# Substitutions in a minibinder against a Chloroflexota L,D-TPase domain

The target was an L,D-TPase catalytic domain-containing protein from Chloroflexota.

Target sequence: MLRVYENGVEIRALPASTGIPPLHTPAFLGHIGRYASTIYGYGELADNAWYVLTARGNIYIHGAPYTLSEGIKVYKEIESLGVRPSSHGCIRLHPADAEWLTAWDPQSAPILITPLDLSKEW

Starting binder sequence: MKKSKRILIFIDDGEFIDALQIAKRKKTKKAIQILRKYLEEIFKEIEKENKKPEFSVEEVLKALLYEKR

Here is the predicted structure of the unmutated complex.
Amino acid sequence: MLRVYENGVEIRALPASTGIPPLHTPAFLGHIGRYASTIYGYGELADNAWYVLTARGNIYIHGAPYTLSEGIKVYKEIESLGVRPSSHGCIRLHPADAEWLTAWDPQSAPILITPLDLSKEW
Amino acid sequence: MKKSKRILIFIDDGEFIDALQIAKRKKTKKAIQILRKYLEEIFKEIEKENKKPEFSVEEVLKALLYEKR
Repeated sequence: MLRVYENGVEIRALPASTGIPPLHTPAFLGHIGRYASTIYGYGELADNAWYVLTARGNIYIHGAPYTLSEGIKVYKEIESLGVRPSSHGCIRLHPADAEWLTAWDPQSAPILITPLDLSKEW
Repeated sequence: MKKSKRILIFIDDGEFIDALQIAKRKKTKKAIQILRKYLEEIFKEIEKENKKPEFSVEEVLKALLYEKR
């Protein structure tokens, strides 16, 4: 879950998925950086990307990845959101939740990523 | 909205969240200290990743608990 706090109130709890071991998203405390409306990686597109940190590569918060089929978005791995890690390190949200986050404007907001429990079977 | 104290937290389990909810409800020094200890362990894990936390434990607590002065 990606939880959003404003003045000590949890205003959102967004189902999210992070990197799957051994590409797990590292523990981190920093701030949300630059915005990109769409990014490309691993043969897929993702919308509403917000930079968080660089580890093995750039790690963003973004909407669920998709491909285009005749101009229509075909989303992948929606079922992993809030359930299990599934990415190469990025933090994935439902497309609607990524739109909400972008409208809220998270730039410069502090973000805490807690360590993945590697003792579990992922 | 943008001038509010804000923080985002990604977390895999509920133990930290449970400690946070207890600290918010009870507001006792003991409940807050338990939450602080969870944060300190997370900070240790961040430092193991050769990263320096950008904010202090107290700054994170203030954002989560919204302590007025």

All structures and effects on binding were computed, and none was measured.

## Trial 1: L20F/I46V/E54K

With L20F/I46V/E54K, predicted affinity fell sharply from that of the starting design. Binder F20 kept leucine's contact with target Y5, but the shorter V46 reached only target A27 and F28, losing L29. Binder K54 lost glutamate's hydrogen bonds to target H31 and the L29 backbone. A looser hold on this target loop may explain the decline, although the substitutions were not separated.

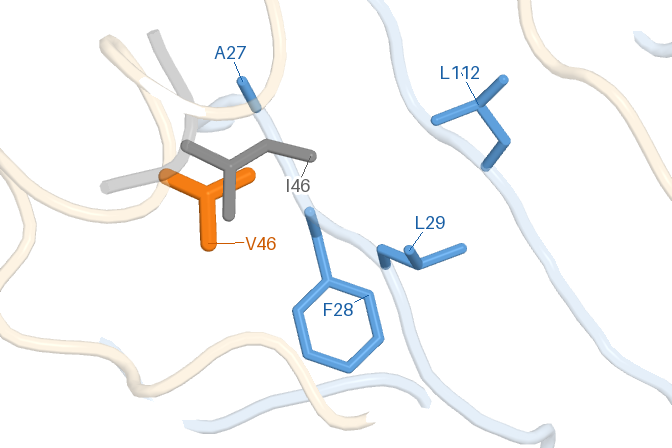
Binder I46V beside target A27, F28, L29 and L112, with the old side chain gray, the new one orange and target residues blue. Here and below, any dashes link polar atoms that lie close in one sampled model; the text counts only contacts that most of the models share.

## Trial 2: M1V/F10Y/E54D

Making M1V/F10Y/E54D was expected to compromise binding. Binder position 1 had no stable contact in either form, Y10 kept phenylalanine's contacts, including target L2, A16 and I113, and D54 kept those of glutamate. A hydroxyl may be unwelcome among these nonpolar target residues, but the contacts did not establish a cause.

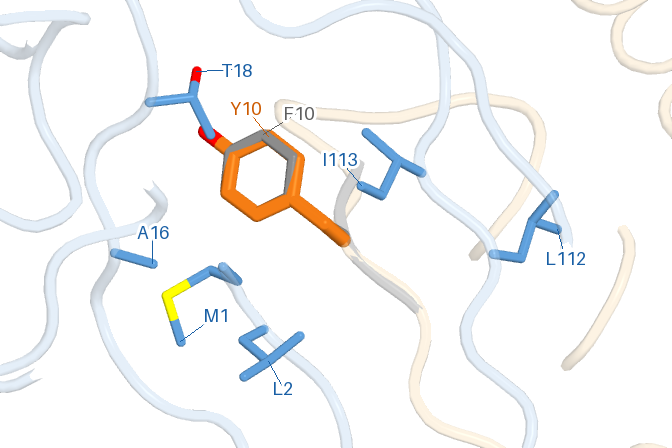
Binder F10Y with target M1, L2, A16, T18, L112 and I113.

## Trial 3: D13Q

D13Q probably made little difference to binding. Aspartate in this binder loop had no lasting contact, whereas the longer, neutral glutamine hydrogen-bonded to target T18 and the backbones of T25 and T114. The pose also shifted, and binder K5 lost its bonds to target N7 as binder R6 formed its own. The new contacts brought no net gain, and the starting design was retained.

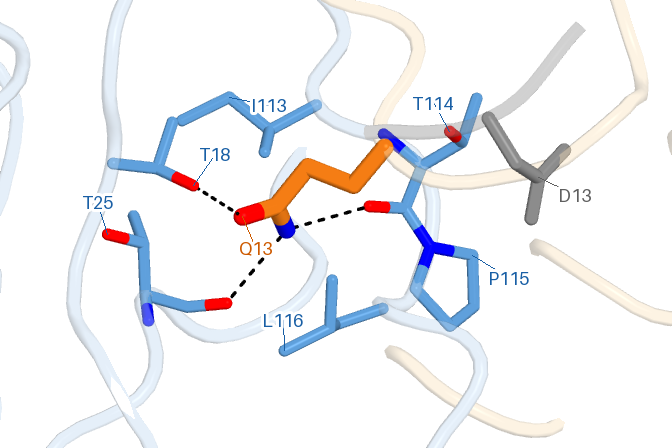
Binder D13Q near target T18, T25 and I113 to L116, with the old binder laid onto the new pose.

## Trial 4: L39I/I46L/Y66L

When the binder took on L39I/I46L/Y66L, its predicted engagement with the target was severely impaired. Binder position 39 lost a marginal contact with target L112, and L66 still met target N7. In the altered pose, binder L46 touched only target F28, where isoleucine had spanned A27 to L29. Together with the first trial, this suggested that isoleucine's length and branching both suit this loop, though neither replacement was tested alone.

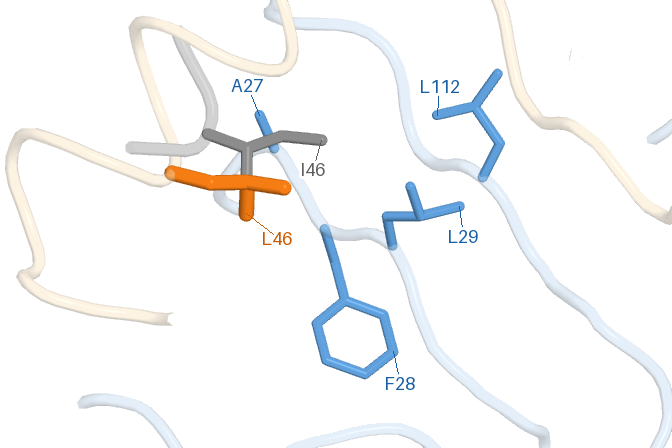
Binder I46L with target A27, F28, L29 and L112.

## Trial 5: L8I/I11V/K51F

Predicted affinity improved with L8I/I11V/K51F, which became the best design so far. In the binder's strand, I8 lost target V4 but kept L2, I32, W104 and I111, while V11 preserved isoleucine's contacts. Binder F51 exchanged lysine's hydrogen bond to the target T54 backbone for packing against target P26, F28 and L53. Covering this hydrophobic patch was a plausible source of the gain, but β-branched residues also favor strands, so I8 may have contributed.

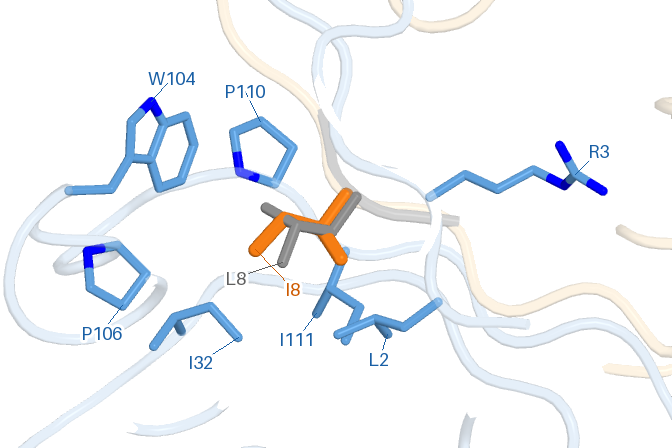
Binder L8I among target L2, R3, I32, W104, P106, P110 and I111.

## Trial 6: D13Q/I17F

Adding D13Q/I17F was expected to strengthen binding further, and both substitutions were carried forward. Binder Q13 again bonded to target T18, T25 and T114, and F17 lay against target R3, as isoleucine had. An aromatic ring can interact favorably with arginine, but F17 was not tested alone.

The pose shifted, and binder K5 gained a salt bridge to target E6. The binder's strand had also slid by one residue, so that V11 now made the backbone bonds to target L112 and T114 formerly made by binder F10.

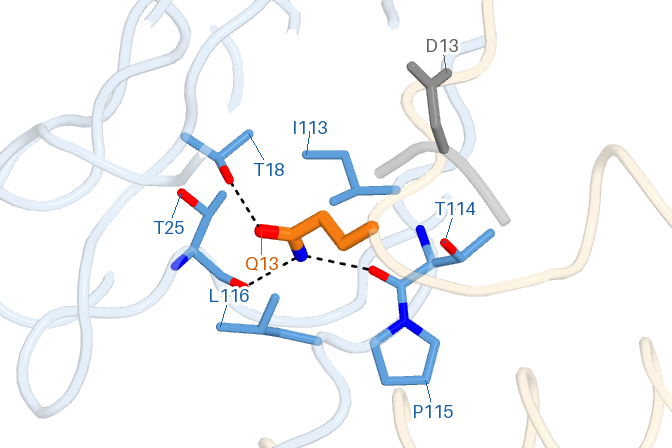
Binder D13Q near target T18, T25 and I113 to L116, with the old binder laid onto the new pose.

## Trial 7: S4W

S4W probably weakened binding relative to the best design so far. Serine in the binder's N-terminal loop had only grazed target N7, and tryptophan found no stable partner. Nearby, binder K5 lost its salt bridge to target E6, and binder R6 lost a hydrogen bond to target N7. The bulky ring may have disturbed the loop while offering nothing in return.

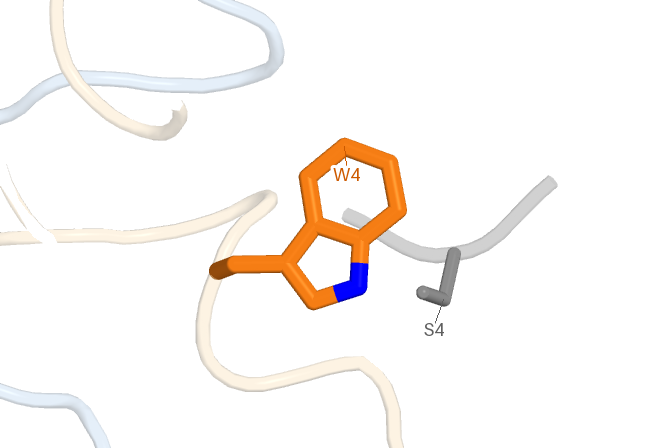
Binder S4W, with the old binder laid onto the new pose and no target residue close enough to be drawn.

## Trial 8: V11W/K24Y/F51I

On taking V11W/K24Y/F51I, the binder was predicted to engage the target far less well. Binder V11 had nestled against target L2 and I113, whereas W11 lay against target R3 and T114 in a shifted pose, without valine's backbone bonds. Binder Y24 kept the bond to target G8, but I51 retained only target F28 of phenylalanine's three partners. Excess bulk in the strand and reduced cover of the hydrophobic patch could both have contributed.

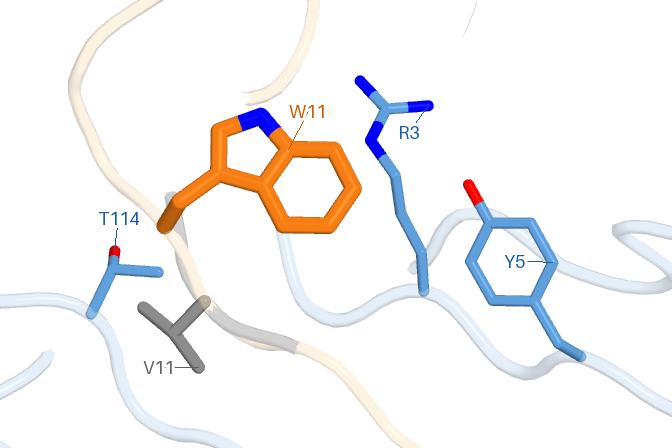
Binder V11W with target R3, Y5 and T114, the old binder laid onto the new pose.

## Trial 9: I7P/K68F

Modelled affinity dropped steeply with I7P/K68F. Binder position 7 still touched target W104, and position 68 had no steady partner before or after, so the contacts left the result unexplained. Proline lacks an amide hydrogen and restricts the backbone, which might have strained the start of the binder's strand.

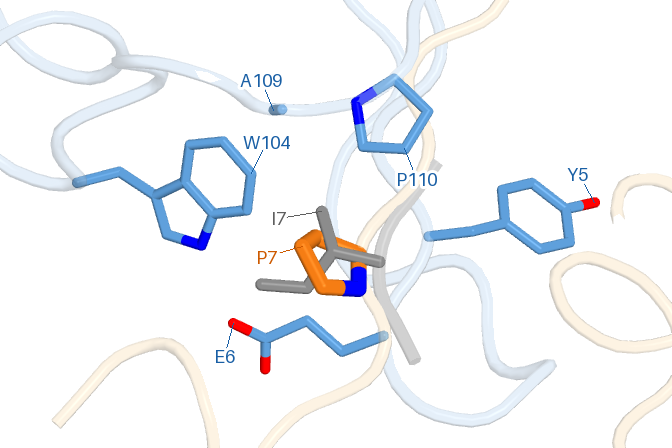
Binder I7P with target Y5, E6, W104, A109 and P110.

## Trial 10: F16H

Introducing F16H was expected to compromise binding. Phenylalanine in the binder's first helix had packed against target L112 and T114, whereas histidine held neither contact. The smaller, more polar ring was presumably a poorer cover for the target's leucine.

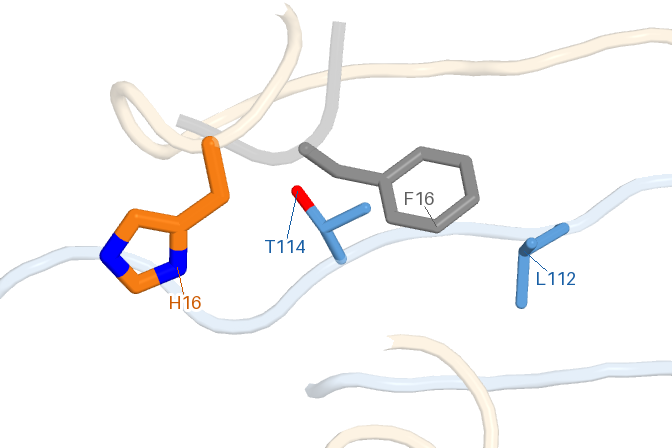
Binder F16H with target L112 and T114.

## Trial 11: Q13N

Q13N probably left binding about the same, and glutamine was kept. One methylene shorter, binder N13 lost the bonds to target T18, T25 and T114 and merely brushed target R3. Binder K5 also traded its salt bridge with target E6 for bonds to target N7. As in the third trial, glutamine's hydrogen bonds appeared to add little, perhaps because they replaced comparable bonds to water.

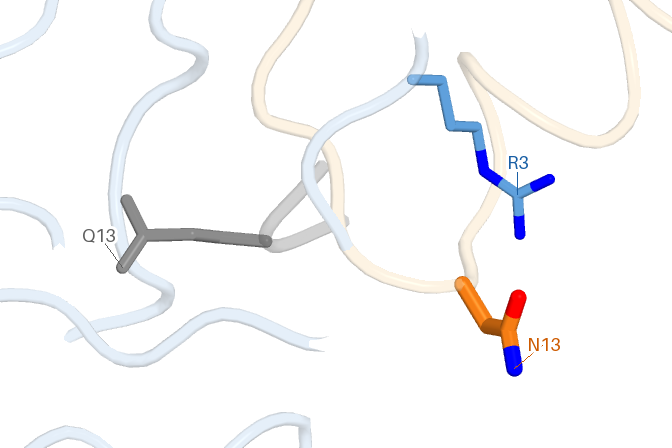
Binder Q13N with target R3, the old binder laid onto the new pose.

## Trial 12: D12A/F16R

With D12A/F16R in the binder, engagement was predicted to weaken. Binder A12 kept the backbone bond to target M1 but lost aspartate's hydrogen bond to target T114. Binder R16, like histidine before it, abandoned target L112 and T114. This agreed with a preference for a hydrophobic residue at position 16, although the lost aspartate may also have mattered.

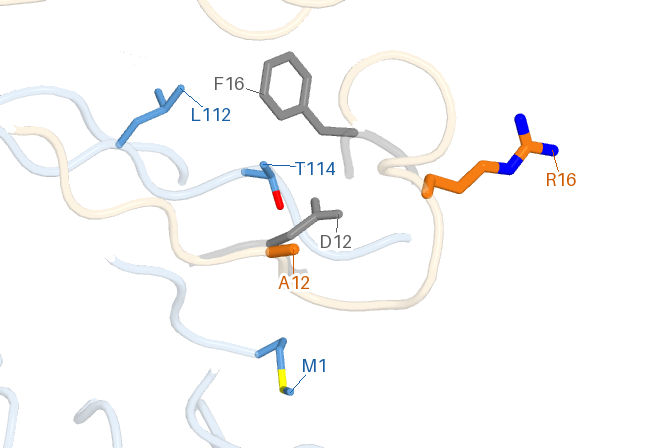
Binder D12A/F16R with target M1, L112 and T114.

## Trial 13: F10L

Predicted affinity rose with F10L, giving a new best design so far. Since the strand had slid, binder position 10 had faced target R3, Y5 and L112. Leucine gave up packing on target R3 but kept the backbone bond to it and the other two contacts. Binder I8, I9 and V11 gained target Y5, I32 and I111, respectively, although I9 lost W104. The smaller side chain may have let the strand seat more closely.

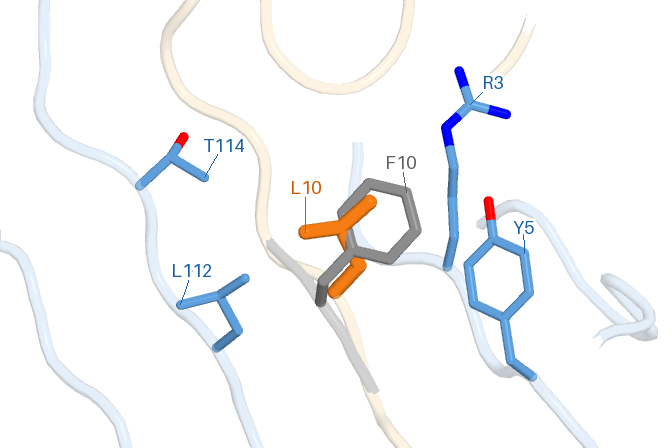
Binder F10L with target R3, Y5, L112 and T114.

## Trial 14: L10F/Y66N

Making L10F/Y66N was expected to reduce binding. Binder F10 returned to its starting site among target M1, L2, A16, T18 and I113, and binder K5 lost its salt bridge to target E6. Binder N66 packed on target N7, which tyrosine had only skimmed. The result was consistent with leucine better supporting the shifted strand, though an effect of N66 could not be excluded.

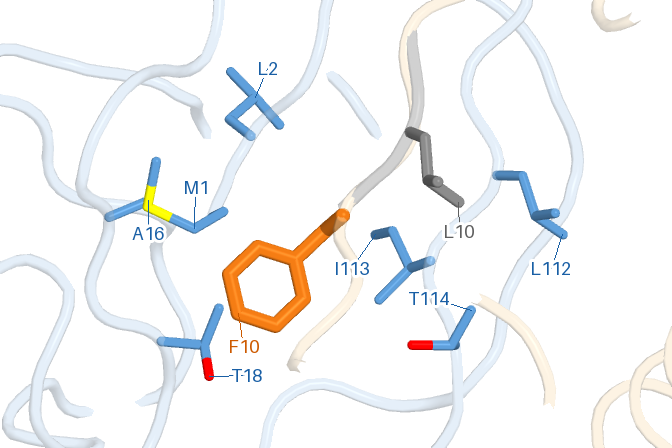
Binder L10F with target M1, L2, A16, T18 and L112 to T114.

## Trial 15: I9M/L10W

I9M/L10W probably impaired binding substantially. Binder M9 kept isoleucine's partners and reached further, to target V4, L101, P106 and A109, while W10 added packing on target R3. Binder V11, however, lost target I111. The extra contacts may have reflected crowding, and replacing a β-branched residue with flexible methionine may have made the strand less stable.

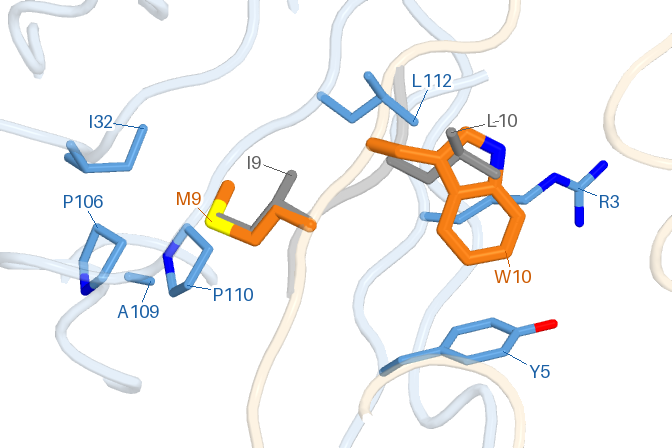
Binder I9M/L10W with target R3, Y5, I32, P106, A109, P110 and L112.

## Trial 16: F17M/E54P/Y66R

The binder carrying F17M/E54P/Y66R was predicted to engage the target less well. Binder M17 still met target R3, and R66 remained peripheral. Binder P54 lay against target L29 to H31 but lost glutamate's hydrogen bonds to L29 and H31. Proline has neither an amide hydrogen nor a carboxylate, which offered a likely explanation, though the loss of the ring at position 17 may have added to it.

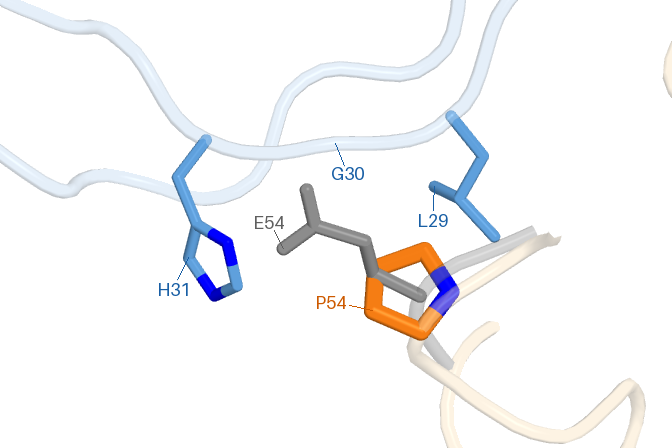
Binder E54P with target L29, G30 and H31.

## The design carrying L8I/F10L/I11V/D13Q/I17F/K51F

The best design overall came from trial 13. It had a confidently modelled interface and was predicted to bind far better than the starting design.

Final binder sequence: MKKSKRIIILVDQGEFFDALQIAKRKKTKKAIQILRKYLEEIFKEIEKENFKPEFSVEEVLKALLYEKR

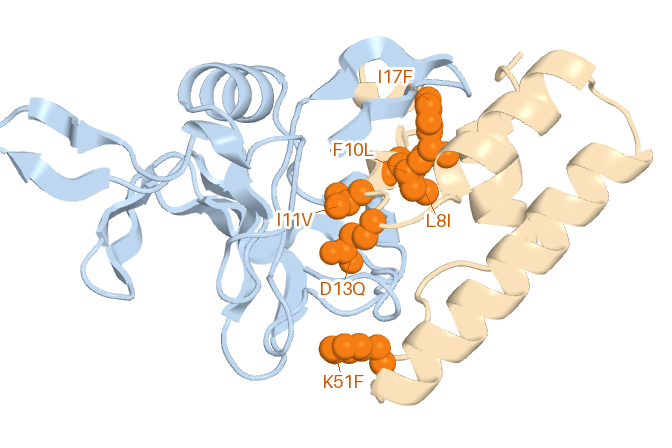
The final complex, with the target pale blue, the binder pale orange and side chains that differ from the start as orange spheres.

## What the predictions favored

The predictions favored a binder strand paired with two target strands, around R3 to Y5 and P110 to T114. Binder I8, I9, L10 and V11 supplied moderately sized aliphatic side chains, with I9 and V11 facing target L2 and I111. Leucine was preferred to phenylalanine at position 10. Alongside the strand, binder F16 covered target L112 and T114 better than a polar residue did, and F17 lay against target R3.

The second region was the target loop from P26 to H31. The favored design met it with isoleucine at binder position 46, an aromatic ring at 51 and glutamate at 54, although these preferences came from combined substitutions. Polar contacts at binder position 13 appeared dispensable.

Changes to avoid were tryptophan at binder position 4 and histidine at 16. Less certainly, the predictions also disfavored bulky residues at 9 to 11, arginine at 16, proline at 7 or 54, and any replacement that loosened the hold on target L29.